Designing a nanobody against an acyl carrier protein

The target is an acyl carrier protein from a candidate division NC10 bacterium, or possibly one domain of it. The site is largely helical, with hydrophobic residues such as L54, M57, F61 and M73 alongside the acidic D52, E58, E62 and E64. Every structure and binding effect described here comes from computation, and none has been measured.

Target sequence: MQAMKEQYSPMADGGTSYETILKDIFARLEPHAKSGRELSESTDLNRDLNLDSLAVMELMFELEDRFNISVPMNLLPEVSTIGDLAKLVQRIEARRR

Starting nanobody sequence: QVQLVESGGGSVQAGGSLRLSCAASGQTSSISVAGWFRQAPGKEREGVAALNWSSGRTYYADSVKGRFTVSLDNAKNTVYLQMNSLKPEDTALYYCAALAGGLFSKNPRGNELYWGQGTQVTVSA

The predicted pose of the binder on its target:
Amino acid sequence: MQAMKEQYSPMADGGTSYETILKDIFARLEPHAKSGRELSESTDLNRDLNLDSLAVMELMFELEDRFNISVPMNLLPEVSTIGDLAKLVQRIEARRR
Amino acid sequence: QVQLVESGGGSVQAGGSLRLSCAASGQTSSISVAGWFRQAPGKEREGVAALNWSSGRTYYADSVKGRFTVSLDNAKNTVYLQMNSLKPEDTALYYCAALAGGLFSKNPRGNELYWGQGTQVTVSA
């Protein structure tokens, strides 16, 4: 099924797929997963991983470097889950020009 | 245990400047990120600026970019917020916050978040 994923690569050159962004976030947050629980896009950053707003900002520093983006702090309240974060990163990267 | 004390708030006219200070004391070597937040009456608290303690990288809300600058004086363990070209919309209670331990620290016991008591900034038209 790897070929199916590559066929779904979106459109514009330089765009990063939601799935690629999601997997990067999973890798960074895996050490914070509670005892044997798998991360999912529905995983809540605060409730499930105990990340407060400053911890989320620290994560954003990492993602800004990884994806070459600048994310306005005023958008962070829109983010509750890992999926929300991945969508935000993808949206900002798409509008980076 | 980290304690944060803000100072430098006050009243200014639109277009004016203020510099907020946040003096950190206690076990400050564990701080990974510090930041400024603000809350206007009837609104939710919002992030204003943040600084990575070790790298010096900074992060700003769009509404303050180009007008506000966050900085760190390591010798004094003090974080500053220089606020220029102030607008009435900047009126709020400003809080300093610091994260000890960090998301990527060697100590995986989780994050310890500390808040100051807040300092009022009032910008009149």

Residues are numbered sequentially along each chain, without an antibody numbering scheme. Every swap is in the binder and is made on the running best, which at first is the starting design.

1. What does G35->V do in CDR1? It is predicted to be harmful. The glycine only grazes target L54, and with valine the model cannot place the nanobody with confidence. A branched side chain may not fit where there was none, so the starting design stays.

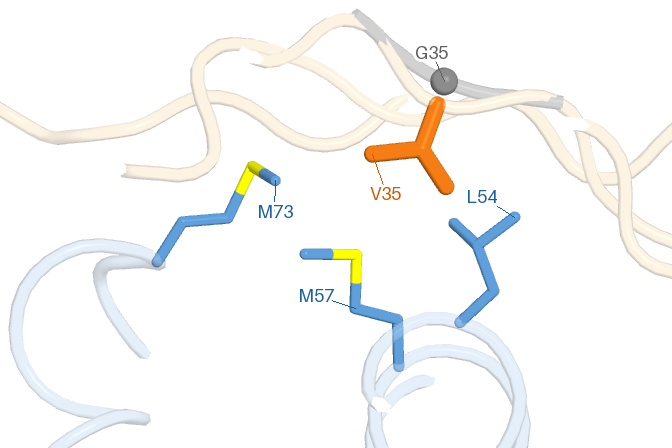
G35->V, overlaid on the earlier pose, with target L54, M57 and M73; in the close-ups the old side chain is gray, the new one orange and the target's residues blue. In every panel, a dashed line is a polar contact in that particular model; the description keeps to bonds found in a majority of the models.

2. How does L51->I + F104->K fare? The pair comes out behind in the prediction. Binder L51 in CDR2 has only a glancing contact with target F61, while F104 in CDR3 rests against target E58, L59 and E62. Lysine might seem suited to those glutamates, yet no reliable pose emerges, and neither swap can be blamed separately.

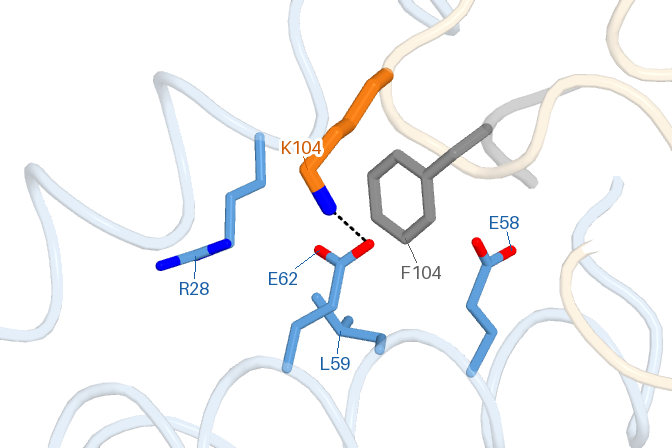
F104->K with target R28, E58, L59 and E62.

3. What happens with F104->L alone? This swap is expected to reduce affinity. Leucine is still hydrophobic, but the phenylalanine's packing on target E58, L59 and E62 gives way to an uncertain pose. Greasiness is apparently not enough here, and the flat shape of the ring may matter.

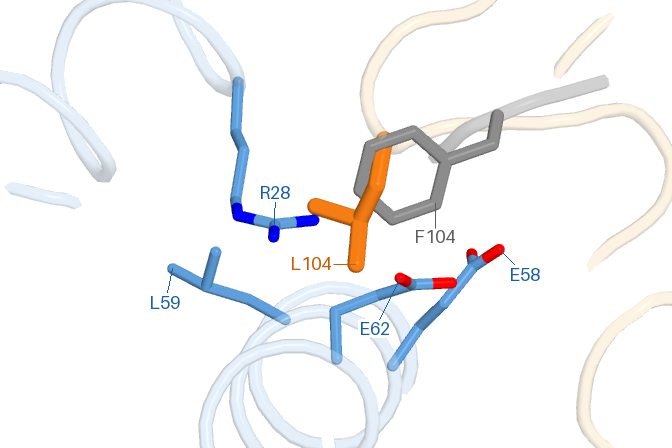
F104->L with target R28, E58, L59 and E62.

4. What is the effect of Y59->W + F104->L? The prediction puts this variant behind. Binder Y59 in CDR2 lies across target M57, M60, F61, E64, V71 and M73, and the variant has no dependable placement. Tryptophan could be too bulky, but F104->L is unfavorable by itself, so little can be concluded about position 59.

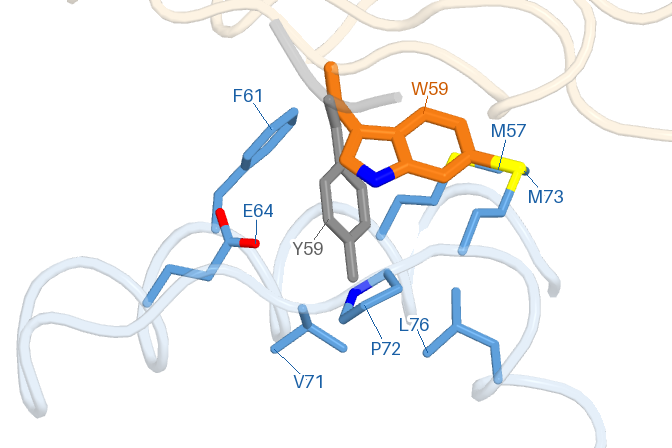
Y59->W with target M57, F61, E64, V71, P72, M73 and L76.

5. How do the CDR3 swaps F104->S + L113->Q turn out? Together they are predicted to be harmful. Polar side chains replace both the ring beside target E58, L59 and E62 and the leucine against target D52 and L54. The model finds no convincing complex, and the share of each swap is unknown.

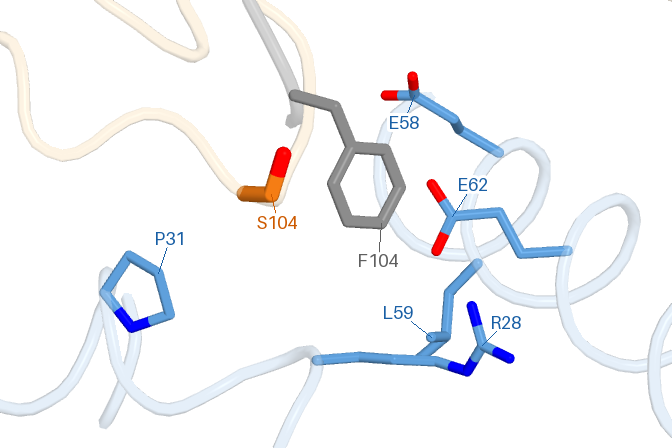
F104->S with target R28, P31, E58, L59 and E62.

6. What does A98->T + L113->H do? Reduced affinity is expected. Binder A98 in CDR3 just brushes target L54, and L113 sits against target D52 and L54. Both swaps add polarity near that leucine, but without a trustworthy pose there are no new contacts to explain the result.

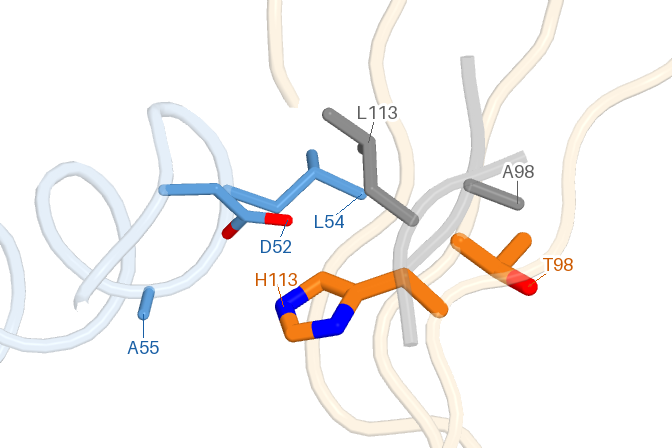
L113->H + A98->T with target D52, L54 and A55.

7. Where does S32->T + N52->D land? It lands behind in the prediction, and the starting design remains the running best. Binder S32 in CDR1 hardly reaches target E58, and binder N52 in CDR2 leans on target F61. The variant's pose is uncertain, though an added negative charge is plausibly a poor match for this acidic surface.

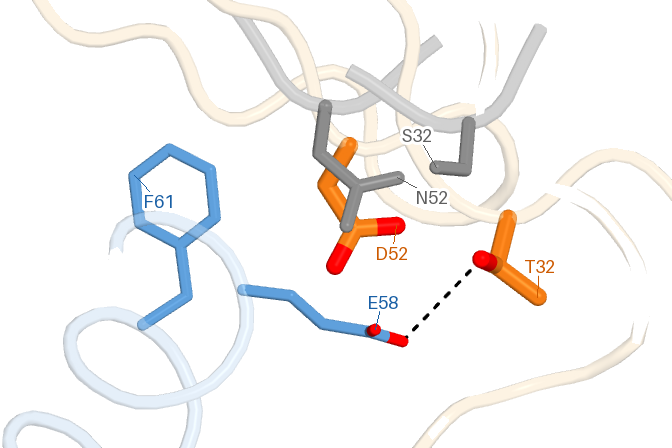
N52->D + S32->T with target E58 and F61.

8. What comes of Y59->F + L113->S? The pair is predicted to be helpful and becomes the running best. Binder F59 keeps the tyrosine's contacts and adds target P72 and L76, suggesting that the ring settles into this mostly nonpolar patch better without a hydroxyl. Binder S113 trades the leucine's packing for a hydrogen bond to target D52, and binder A97 now meets target L54. Either swap, or both, could supply the gain.

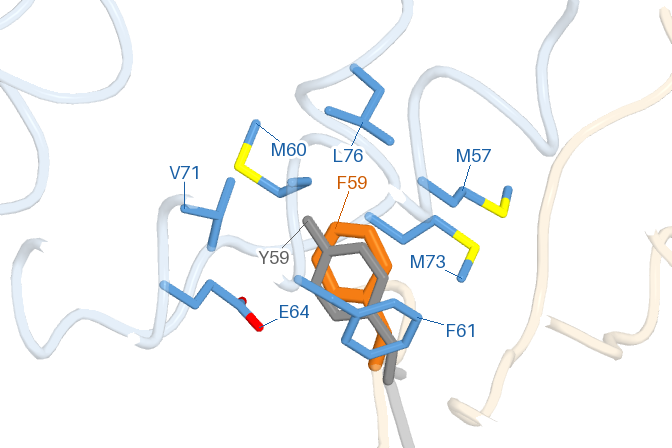
Y59->F with target M57, M60, F61, E64, V71, M73 and L76.

9. How does F104->H fare? It is expected to enhance affinity and is carried forward. Histidine gives up the packing on target E58 and L59 but stays against E62 and forms a hydrogen bond with it. Elsewhere, binder F59, A97 and L99 lose touch with target P72, L54 and E58, respectively. A flat ring that can donate a hydrogen bond seems to suit this glutamate, and the lysine, leucine and serine tried on the starting design all lack such a ring.

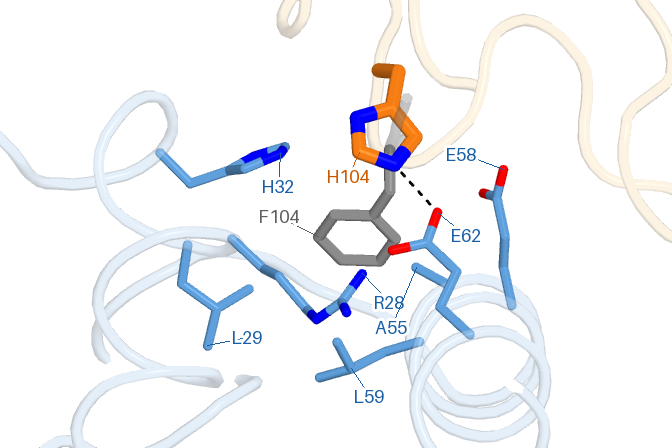
F104->H with target R28, L29, H32, A55, E58, L59 and E62.

10. What does L103->A do in CDR3? It is predicted to be very harmful. The leucine nestles among target H32, L51, E58 and L59, with backbone hydrogen bonds to H32 and E58, whereas alanine holds no lasting contact. Binder H104 also loses its bond to target E62, and binder L99 shifts from target A55 to E58. Renewed packing of binder A97 on target L54 does not compensate. The leucine probably anchors the loop.

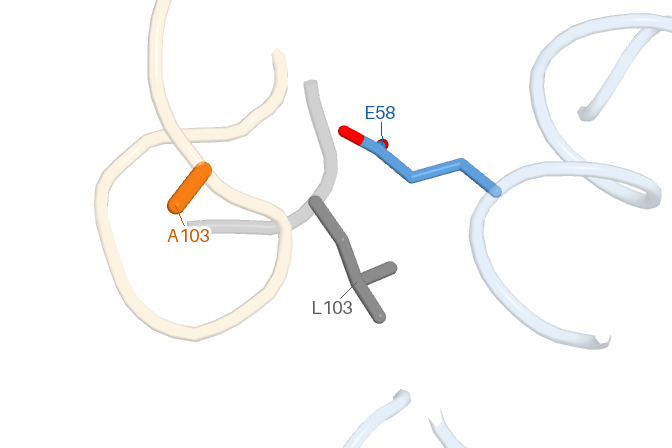
L103->A with target E58, the old binder overlaid on the new pose.

11. What is the result of A97->Y + P108->L? This variant comes out far behind in the prediction. In CDR3, A97 is only marginally in touch with target L54, and P108 rests on target H32. Tyrosine may crowd the interface, or losing proline may loosen the loop, but with no credible pose the two cannot be told apart.

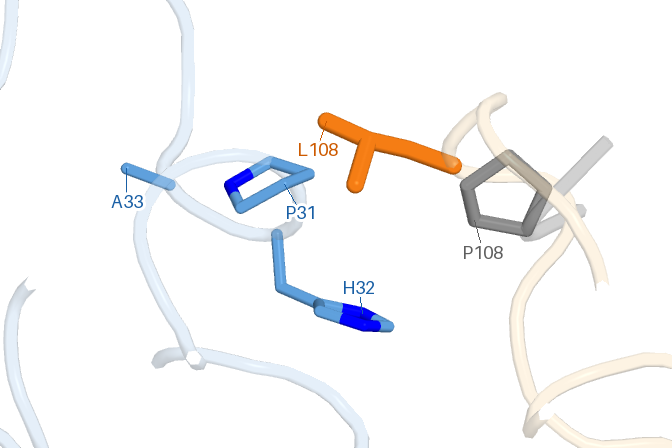
P108->L, overlaid on the earlier pose, with target P31, H32 and A33.

12. What happens with F59->Y? Restoring the tyrosine is expected to reduce affinity. It keeps most of the ring's packing, exchanges target E64 for P72 and adds a hydrogen bond to the backbone of target V71. However, binder Y60 loses its backbone bond with target M73, and binder D62 no longer packs on target P72. Accommodating the hydroxyl seems to cost the neighboring framework more than the new bond returns.

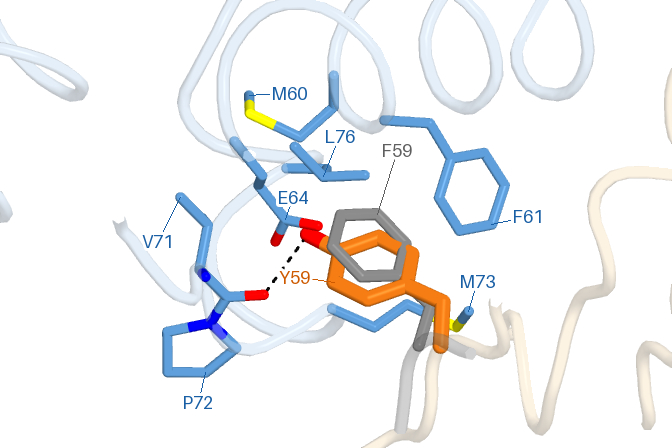
F59->Y with target M60, F61, E64, V71, P72, M73 and L76.

13. How does N52->M + T58->W turn out in CDR2? A large drop in affinity is expected. Binder M52 keeps target F61 and also reaches E58, while W58 has no persistent contact where threonine skimmed target F61. Binder V33 comes off target F61, binder F59 comes off target M60, and the backbone bond from binder Y60 to target M73 disappears. The added bulk may displace this face of the nanobody, though neither swap is tested alone.

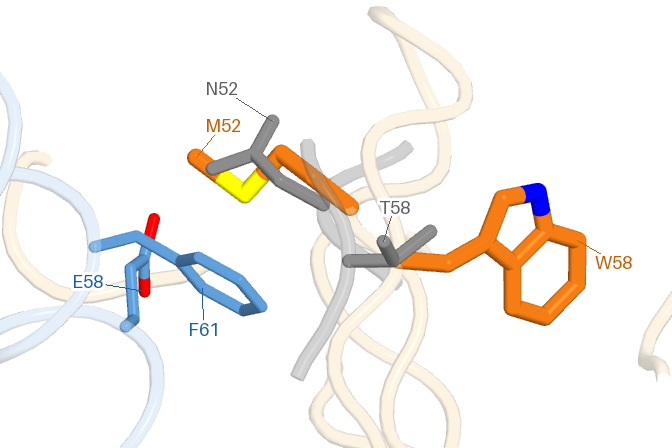
N52->M + T58->W with target E58 and F61.

14. What does L103->S do? The swap is predicted to be strongly harmful. The leucine's hold on target H32, L51, E58 and L59 gives way to a complex the model cannot settle. Serine and alanine are both much shorter than leucine, which suggests that this spot needs a sizable hydrophobic side chain.

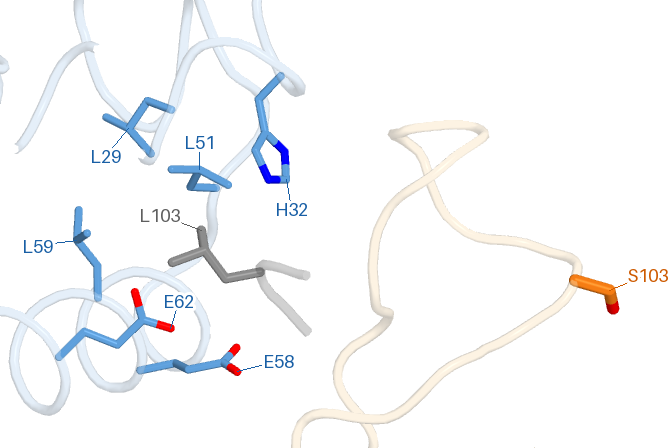
L103->S, overlaid on the earlier pose, with target L29, H32, L51, E58, L59 and E62.

15. Where does S113->H leave the design? It comes out far behind in the prediction. Histidine keeps a hydrogen bond to target D52 and adds packing on it, while binder A97 regains target L54. These contacts do not explain the loss, and they show that a fuller set of contacts need not mean a better design.

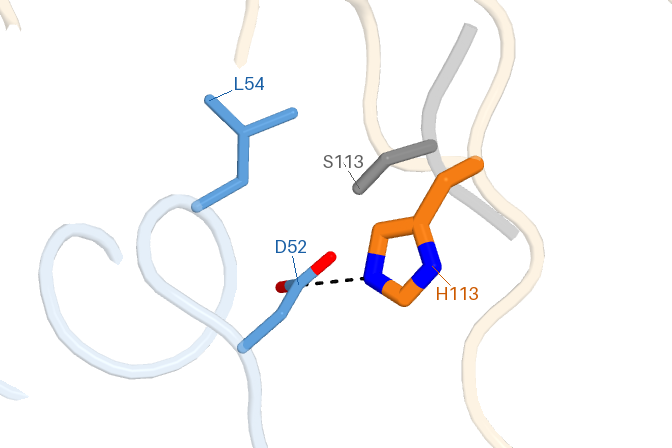
S113->H with target D52 and L54.

16. What is the effect of N52->D alone? It is predicted to be harmful. The binder's aspartate still packs on target F61, and binder A97 and L99 pick up target L54 and E58, but binder R57 loses its salt bridge with target D65. The new charge may compete for that arginine or be repelled by the target's acidic residues.

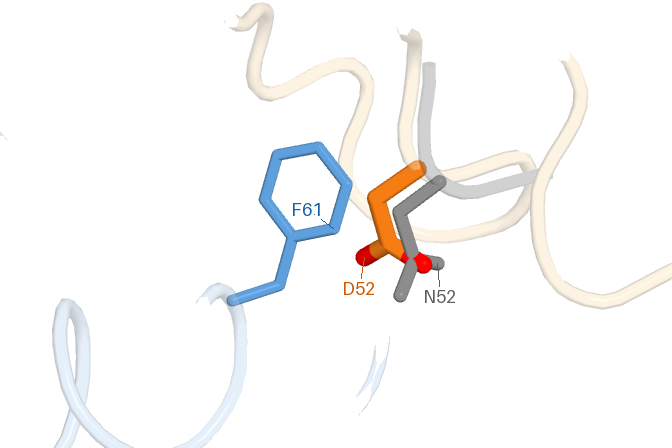
N52->D with target F61.

17. How does L99->V + S113->I fare? The pair is expected to reduce affinity sharply. Binder L99 in CDR3 covers target L54 and A55, which the shorter valine may struggle to reach, and an isoleucine side chain cannot make serine's hydrogen bond to target D52. No reliable pose is available to test either explanation.

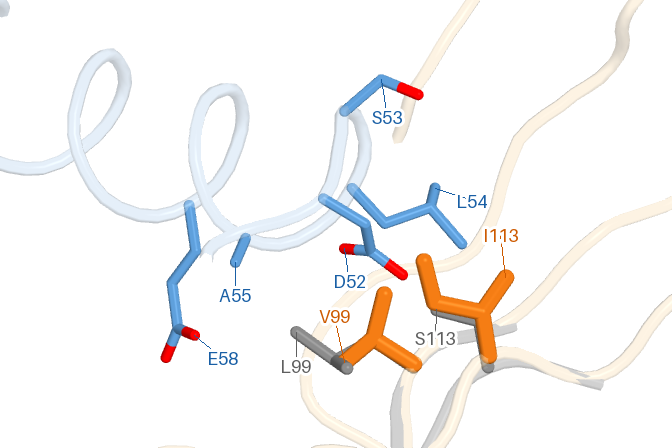
L99->V + S113->I, overlaid on the earlier pose, with target D52, S53, L54, A55 and E58.

18. What comes of F59->M + G110->Q? The variant comes out far ahead in the prediction and becomes the running best. Binder M59 keeps target M60, F61 and M73 while letting go of M57, E64, V71 and L76. Meanwhile, framework F37 gains target M73, and A50 in CDR2 gains target F61 and M73, so the flexible methionine may let its neighbors approach more closely. Position 110 in CDR3 makes no stable target contact before or after, but it could affect the loop's shape, and the credit belongs to the pair.

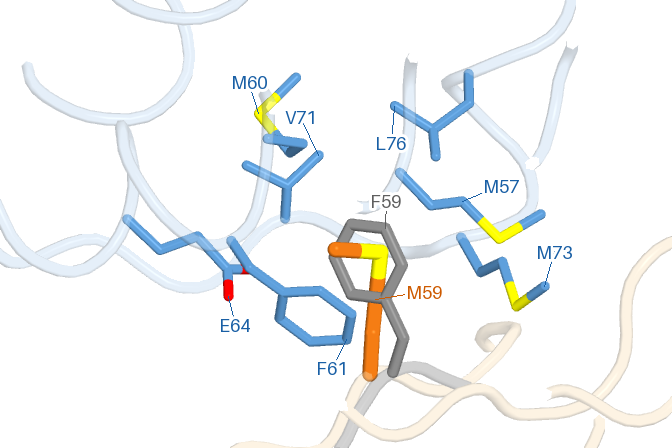
F59->M with target M57, M60, F61, E64, V71, M73 and L76.

The overall best design carries Y59->M + F104->H + G110->Q + L113->S relative to the start. It comes out far ahead of the starting nanobody in the prediction, and its interface is modelled with confidence.

Final nanobody sequence: QVQLVESGGGSVQAGGSLRLSCAASGQTSSISVAGWFRQAPGKEREGVAALNWSSGRTMYADSVKGRFTVSLDNAKNTVYLQMNSLKPEDTALYYCAALAGGLHSKNPRQNESYWGQGTQVTVSA

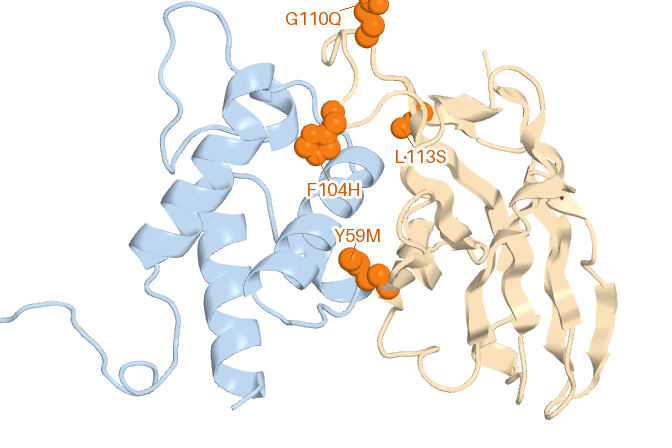
The whole final complex, with the target pale blue, the binder pale orange and the side chains that differ from the start as orange spheres.

The predictions favor a binder that covers the target's hydrophobic patches and offers polar partners to its acidic residues. Binder L103 appears to be a key anchor, with a full-sized hydrophobic side chain among target H32, L51, E58 and L59. Binder V33, F37, A50, N52 and M59 together cover the surface around target F61 and M73, while A97 and L99 meet target L54. At binder position 59, a nonpolar side chain is favored: phenylalanine over tyrosine, and methionine, when paired with Q110, over phenylalanine.

On the polar side, the predictions favor histidine at binder position 104 for target E62 and a small serine at 113 for target D52, though the serine arrives only as part of a pair. Binder R57 forms salt bridges with target E64 and D65, and framework Y60 and D62 form hydrogen bonds with target M73 and N74.

The predictions argue against shrinking binder L103, or placing valine at binder position 35, aspartate at 52, leucine at 104 or histidine at 113. Bulky replacements at binder positions 58 and 97 also warrant caution, although they are tested only alongside other swaps.